Mutational analysis of a minibinder against a DUF86 domain-containing protein

A methionine, flanked by leucines and alanines, marked a hydrophobic patch on the target, a DUF86 domain-containing protein from Promicromonospora. The site around it was largely helical, with basic side chains along its edges and an adjoining loop bearing aspartates. A 67-residue minibinder against this site was mutated in successive trials, each made from the running best and compared with it. All structures and effects on binding came from computational modelling, and none was measured.

Target sequence: MTGGVAGSTGGDGAADREKVARYLADLARFGEQARRLVSEGHEAYMAQTFDGERSRGFGEHIVLNIATVAERLPEWFKEQHPDIGWPALKGMRNLIAHVYDGVDDELVWRALEKRVPWMVEELLH

Starting binder sequence: MSKEIEKEMDEFVAPFSKKLQKSLKAMHVFAYADHKEELKGEGLSDQELGELALKDVQEAYEFFMPD

Here is the predicted structure of the unmutated complex.
């Protein structure tokens, strides 16, 4: 037996599983937001207009929320899903939270278009 | 962070747009700072920390920008 405590490190008690379930419900909600935003199209997202600015702002908000959930999920859960780019999500969160003059818009779009729906499907189904 | 690692990062991002280069370089700096704090006291050199951070950035790019 390692020095770790199964109940504290594995974290798979009833309360911990309920926390994971709540975060996964949040991810499903964020995934639907991303789907709706992406359905408006790449041209609309990239438009140099006030509407485009709102779309890109909301896109960053969605990715930031997803990355925050990713940081909150317990390690035992993340170990079951090694194909998810957990460090990549942390990197994106740091960019959105700390780089005031913006993150590359195509990078955020690709996350919303391809990886967010894939992640939600992988983690919820 | 060492000049050698900065050169490696510059070489990695050279084919990308200027805005993407800026984003990835910023990600590198944040990843380096995270590793430095998390691995404080383990005797890692700036080179080693910079290489860990560079690998994180390369993997992040591959995750978000698959072809």
């Amino acid at each position: 037996m390692t020095g770790g405590v199964a109940g504290s490190t594995g974290g798979d008690g009833a309360a911990d599983r309920e926390k994971v379930a709540r975060y996964l419900a949040d991810l499903a909600r964020f995934g639907e937001q991303a789907r709706r935003l992406v359905s408006e199209g790449h041209e609309a997202y990239m438009a140099q207009t006030f509407d485009g600015e709102r779309s890109r702002g909301f896109g960053e908000h969605i990715v930031l929320n997803i990355a925050t959930v990713a940081e909150r999920l317990p390690e035992w859960f993340k170990e079951q899903h090694p194909d998810i780019g957990w460090p990549a999500l942390k990197g994106m969160r740091n960019l959105i939270a700390h780089v005031y003059d913006g993150v590359d818009d195509e990078l955020v779009w690709r996350a919303l278009e391809k990886r967010v729906p894939w992640m939600v499907e992988e983690l919820l189904h | 962070m060492s000049k050698e690692i900065e050169k490696e990062m510059d070489e990695f991002v050279a084919p990308f747009s200027k805005k993407l280069q800026k984003s990835l370089k910023a990600m590198h700096v944040f990843a380096y700072a995270d590793h430095k704090e998390e691995l404080k006291g383990e005797g890692l050199s700036d080179q080693e920390l910079g290489e860990l951070a560079l690998k994180d950035v390369q993997e992040a790019y591959e995750f978000f920008m698959p072809d």

In the starting model, the binder's second helix ran from the target's D101–D104 loop past L95 and N94 to K90. Its third helix lay against target A88, M92, L107 and their neighbours. All mutations below were made in the binder.

1. The first trial combined F30→Y and F63→V. F30, in the second helix, rested on target N94, H98 and V99. F63, in the third, covered target I84, G85, A88, R115, W118 and M119, and its backbone hydrogen-bonded to R115. The pair was predicted to boost binding and was carried forward. Y30 kept the same partners, V63 touched only target A88 and R115, and binder K22 and S23 gained contacts with target G102, S23 also reaching L95. A smaller residue at 63 may have let the binder settle against the loop, although neither mutation was tested alone.

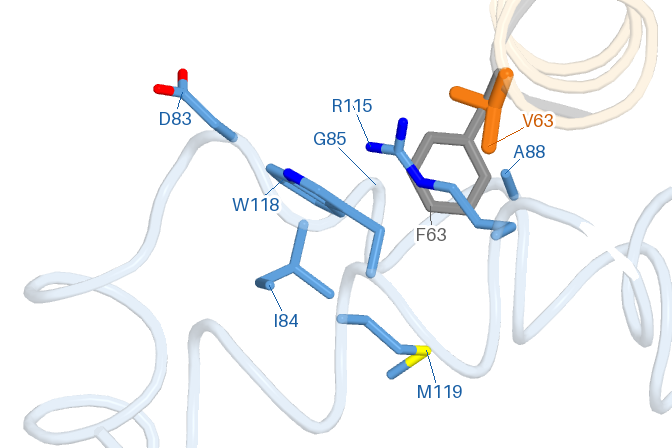
Binder F63→V beside target I84, A88, R115 and W118, with the old side chain gray, the new one orange and target residues blue. Throughout, dashed lines are the polar contacts of just the one model drawn; the description keeps to bonds found in a majority of the models.

2. K19→R and L20→Q altered the second helix where K19 lay against target G102 and D104, and L20 against D104. Predicted binding was greatly diminished, and both were discarded. R19 hydrogen-bonded to the backbone of target V103, while Q20 only grazed D104. The new bond probably did not repay the lost packing against the loop, but the cost could not be divided between the mutations.

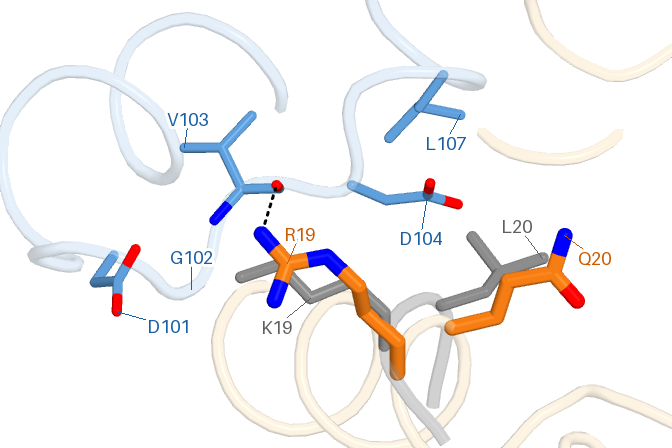
Binder K19→R and L20→Q near target D101, G102, V103 and D104.

3. D34→N removed the charge from a second-helix residue that formed a salt bridge with target K90 and a hydrogen bond with N94. The mutation was predicted to leave binding essentially unchanged, and the running best kept D34. The asparagine made only glancing contact with either partner. These polar interactions therefore seemed to contribute little on balance, perhaps because water competes well for such groups at the edge of an interface.

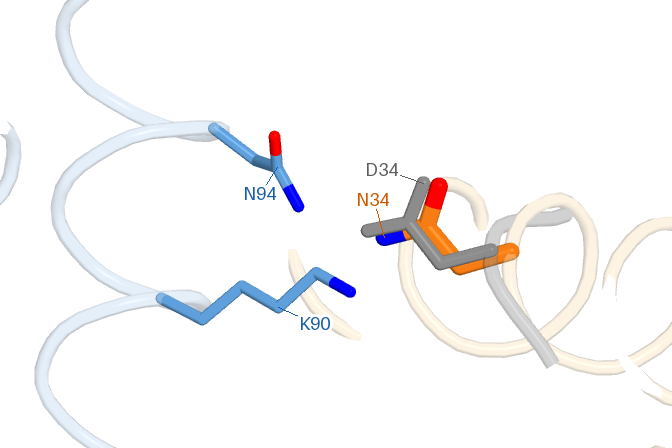
Binder D34→N with target K90 and N94.

4. K22→Q replaced a second-helix lysine that hydrogen-bonded to the backbone of target D101 and leaned on G102. A boost in binding was predicted, and the variant became the running best. Q22 had no persistent contact with the target, so the contacts did not explain the gain. One possibility was that holding a flexible, charged lysine against the loop had cost more than it returned.

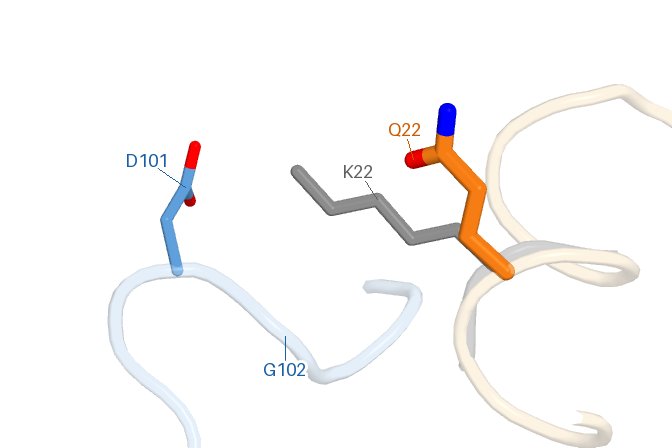
Binder K22→Q beside target D101 and G102.

5. A60→L enlarged a third-helix side chain that touched target A88. This was predicted to diminish binding, so alanine stayed. L60 reached beyond A88 to target G91, M92 and L107, but binder F64 lost contact with target L89, and binder S23 lost its hydrogen bond to the target's G102 backbone. The leucine may have acted as a wedge, adding local contact while displacing groups that already fitted.

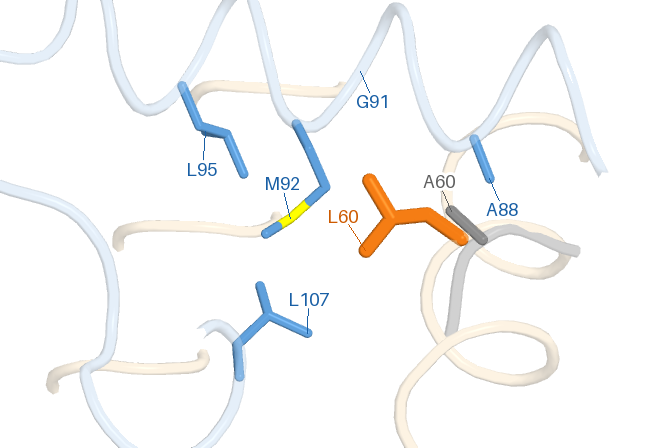
Binder A60→L among target A88, G91, M92 and L107.

6. L20→P and Y30→A were made together in the second helix, where L20 met target D104 and Y30 lay over target N94, H98 and V99. Binding was predicted to diminish sharply, and neither was kept. The variant could not be placed reliably on the target. Proline lacks the amide hydrogen that helical bonding needs, and alanine cannot cover the surface of an aromatic ring, so either could have been responsible.

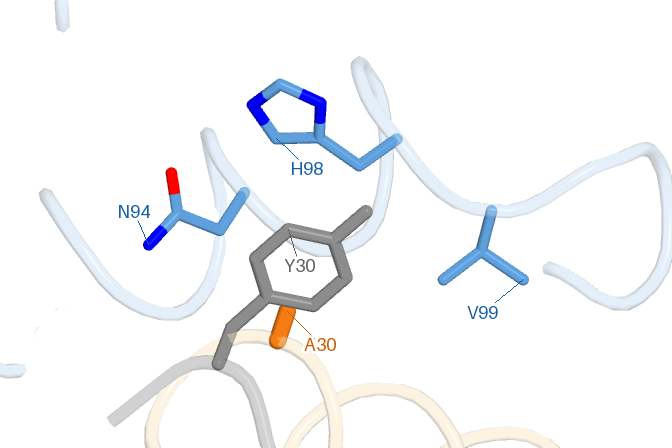
Binder Y30→A facing target N94, H98 and V99.

7. This trial joined Y30→F, E38→F and F64→L. Y30 contacted target N94, H98 and V99, and E38, further along the second helix, formed a salt bridge with target K90. F64, in the third helix, sat among target A88, L89, M92, L107, A111 and R115. The combination was predicted to diminish binding greatly and was dropped. F30 retained target N94 and H98, F38 scarcely reached K90, and L64 kept only M92, L107 and A111. Binder A26 also parted from target V99, and binder D34 lost its hydrogen bond to target N94. An underfilled hydrophobic pocket and the missing charge pair were both plausible causes.

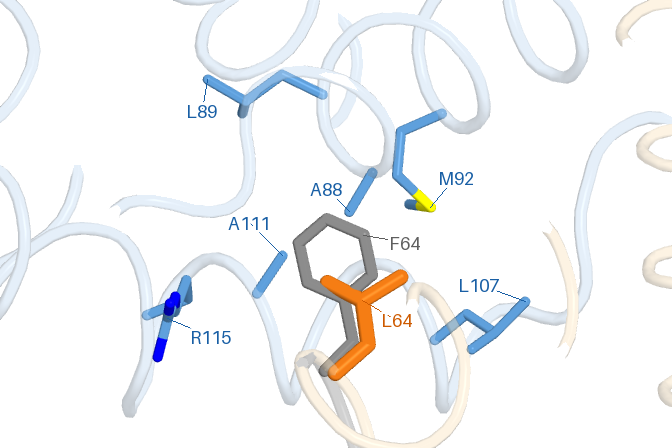
Binder F64→L among target A88, L89, M92, L107, A111 and R115.

8. M27→K, F64→L and M65→Y involved both contacting helices. M27, in the second, lay on target G91 and L95. In the third, F64 occupied the pocket around target M92, and M65 rested against target L107 and R110. Modelled binding diminished steeply, leaving the running best unchanged. No dependable bound arrangement emerged. Placing a lysine's charge on a nonpolar surface was a likely penalty, though it could not be separated from the changes at 64 and 65.

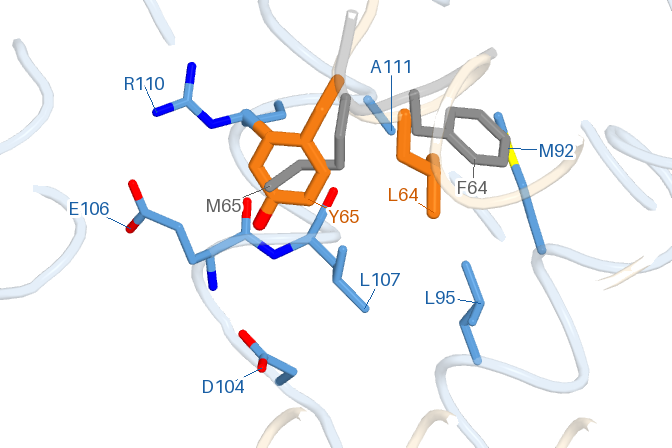
Binder F64→L and M65→Y with target M92, L107, R110 and A111.

9. S23→F exchanged a second-helix serine that touched target L95 and hydrogen-bonded to the backbone of G102 and D104. On its own, this mutation was predicted to diminish binding severely, and serine was retained. The model found no convincing position for the binder. Phenylalanine has no hydroxyl to offer the loop, and its ring was probably too large for a place where the chains approached so closely.

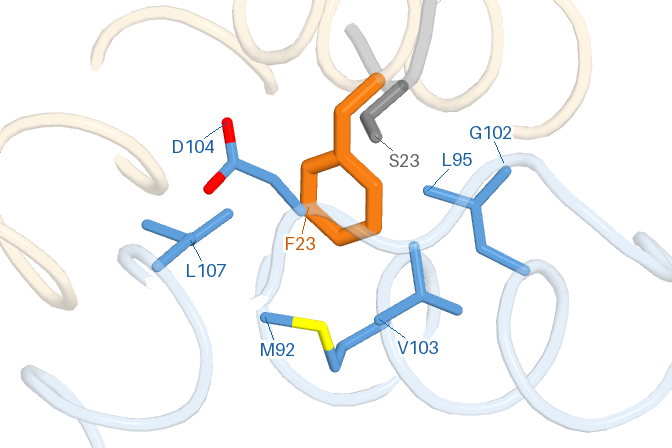
Binder S23→F beside target L95, G102, V103 and D104.

10. V63→W put an indole ring in the third helix, where valine touched target A88 and R115. The prediction was for greatly diminished binding, so V63 remained. W63 kept those partners, reached target G85, hydrogen-bonded to the I84 backbone and bonded to R115 through its own backbone. Its binder neighbour F64, however, lost target L89 and R115. As with A60→L, added bulk appeared to gain contacts at the expense of the seating of F64, a reading also consistent with the first trial.

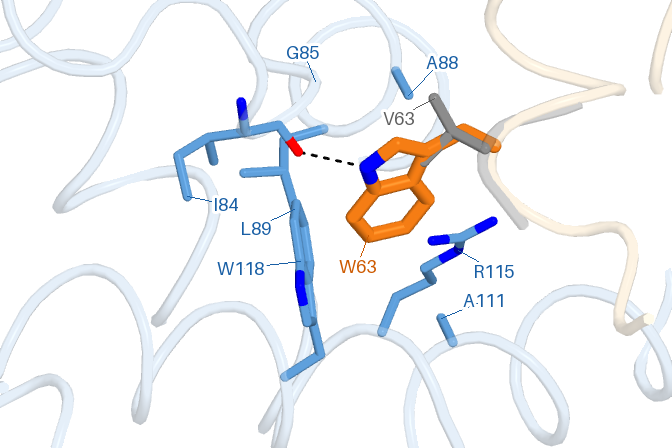
Binder V63→W near target I84, G85, A88, L89 and R115.

11. Y30→H and D34→W changed adjacent turns of the second helix. Y30 had covered target N94, H98 and V99, while D34 had engaged target K90 and N94. Together they were predicted to diminish binding markedly and were set aside. The bound geometry was too uncertain to assign contacts. Because D34→N had been tolerated, the bulk of tryptophan or the smaller, more polar ring at 30 seemed a likelier cause than the lost charge.

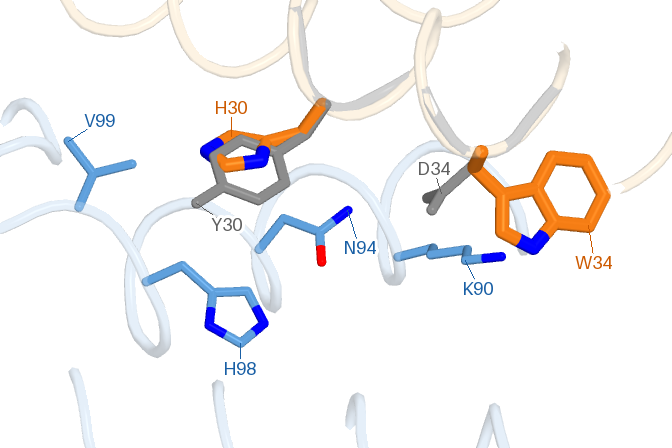
Binder Y30→H and D34→W, laid onto the earlier design's pose, with target K90, N94, H98 and V99.

12. S17→K, E59→D and P66→L were introduced together. S17, in a loop, brushed target D104. In the third helix, E59 had no lasting target contact, and the backbone of P66 hydrogen-bonded to target R110. The set was predicted to boost binding and passed into the running best. Neither K17 nor D59 engaged the target consistently, and L66 only skimmed R110. Elsewhere, binder M65 gained a backbone hydrogen bond to target R110, binder D67 a salt bridge with target R115, and binder K19 contact with target V103, while binder A26 left target V99. Replacing proline may have freed the C-terminus to meet the arginines, but no mutation could be credited individually.

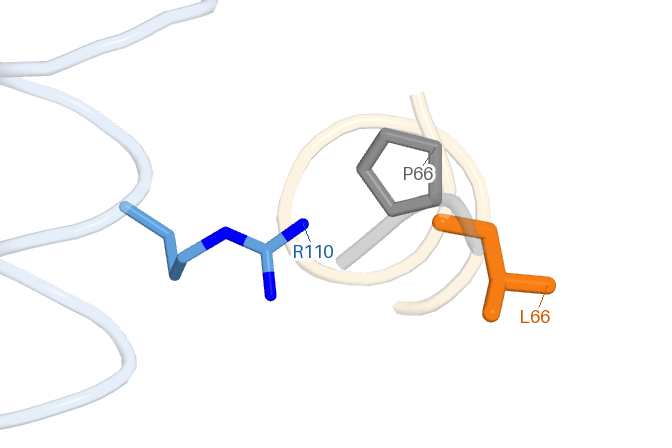
Binder P66→L beside target R110.

13. M27→L and F64→L substituted leucine where M27 lay across target G91, M92 and L95 and where F64 filled the neighbouring pocket. Although both positions stayed hydrophobic, binding was predicted to diminish greatly, and the variant was rejected. No trustworthy complex was obtained. Shape thus seemed to matter at one or both positions, since leucine has neither the flexible reach of methionine nor the broad face of phenylalanine.

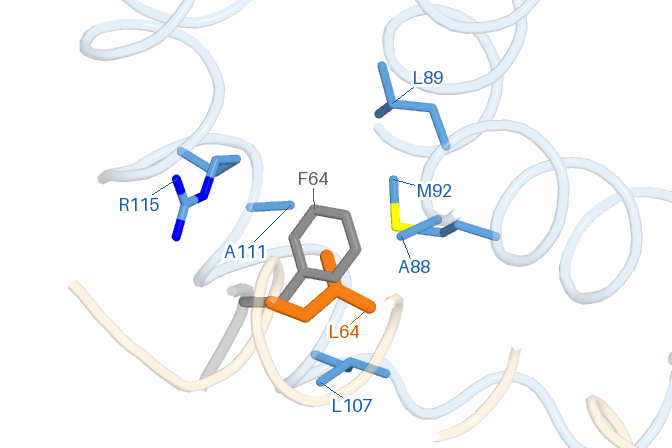
Binder F64→L with target A88, L89, M92, L107, A111 and R115.

14. E38→R reversed the charge paired with target K90, and M65→H replaced a residue that lay on target L107 and R110 and bonded to R110 through its backbone. Computed binding was strongly diminished, and the running best stood. The binder's placement was unresolved. Repulsion between arginine and the target's lysine, poorer packing by the polar histidine, or both could have accounted for the result.

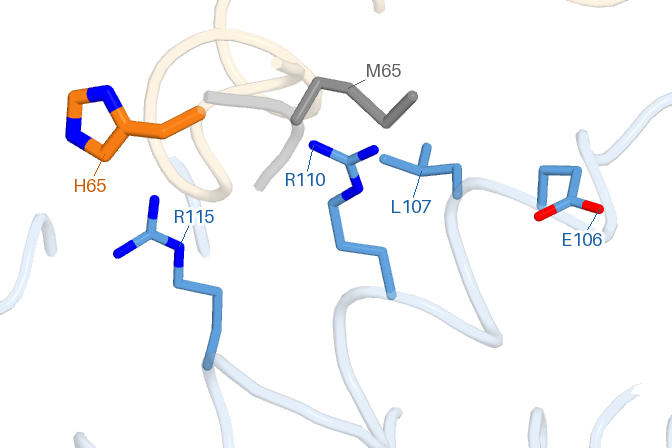
Binder M65→H near target E106, L107, R110 and R115.

15. E38→M and L66→K changed the glutamate that paired with target K90 and the leucine that lightly touched target R110. These mutations were predicted to diminish binding substantially and were not adopted. The model again gave no reliable placement. Removing an acid near target K90 and adding a base near R110 may each have made the binder a poorer match for the site's positive edges.

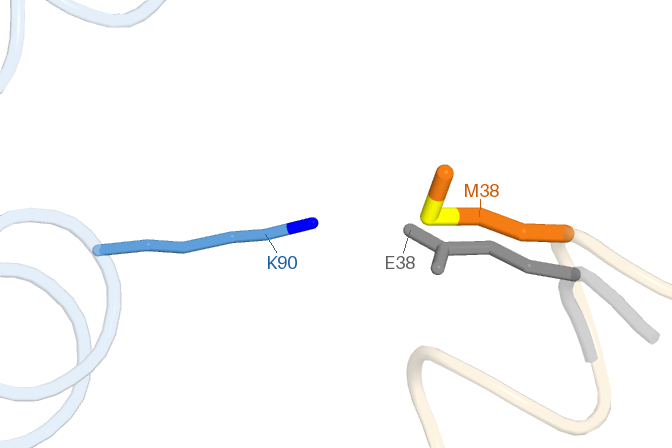
Binder E38→M, laid onto the earlier design's pose, with target K90.

16. Y30→V and F64→I exchanged aromatic rings for β-branched side chains. Y30 rested on target N94 and H98, and F64 on target A88, L89, M92, L107, A111 and R115. The pair was predicted to diminish binding greatly and was discarded. V30 kept only target N94, while I64 lost L89 and R115 and picked up R110. Binder V63 gained a backbone hydrogen bond to target R115, but binder K19 lost its salt bridge to target D101 and its contact with V103, and binder D34 lost its bridge to target K90. The smaller side chains, both with shapes unlike the rings they replaced, probably shifted the fit along the whole interface.

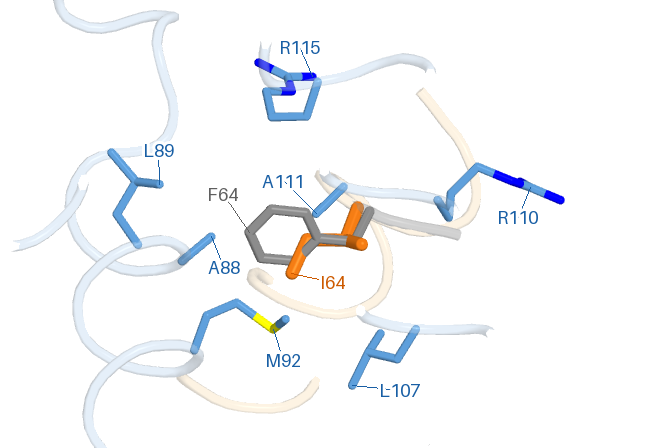
Binder F64→I among target A88, L89, M92, L107, R110, A111 and R115.

The best design overall came from trial 12 and carried S17→K, K22→Q, F30→Y, E59→D, F63→V and P66→L. It was predicted to bind far better than the starting design, and its interface was modelled with confidence.

Final binder sequence: MSKEIEKEMDEFVAPFKKKLQQSLKAMHVYAYADHKEELKGEGLSDQELGELALKDVQDAYEVFMLD

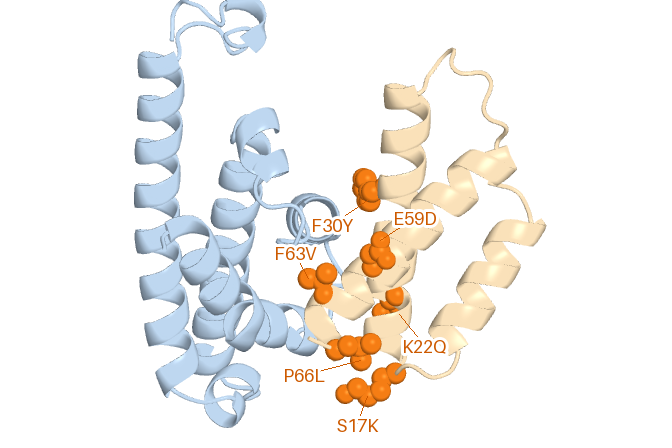
The final complex, with the target pale blue, the binder pale orange and the side chains that differ from the start as orange spheres.

Taken together, the predictions favored a closely fitted hydrophobic centre, with binder F64 in the pocket around target L89, M92 and A111, binder M27 over target G91 and L95, and binder M65 on target L107. Every variant that replaced one of these fared far worse, although each also carried other mutations. Beside that centre, the predictions favored small residues, alanine at binder position 60 and valine at 63. Along the second helix they favored serine at 23 to bond with the target's loop backbone and glutamine over lysine at 22. Combined mutations gave less direct support for keeping binder K19 and L20 against that loop and an aromatic ring at 30 over target N94 and H98.

At the edges, the favored designs set acids against the target's bases, binder E38 against target K90 and binder D67 against target R115, although the charge at binder position 34 appeared dispensable. The predictions argued against bulk at binder positions 23, 60 and 63 and, more tentatively, against aliphatic replacements for F64, proline within the second helix, and new positive charge facing the target's hydrophobic patch or basic edges. Added contacts did not improve predicted binding where they came with a loss of packing by binder F64.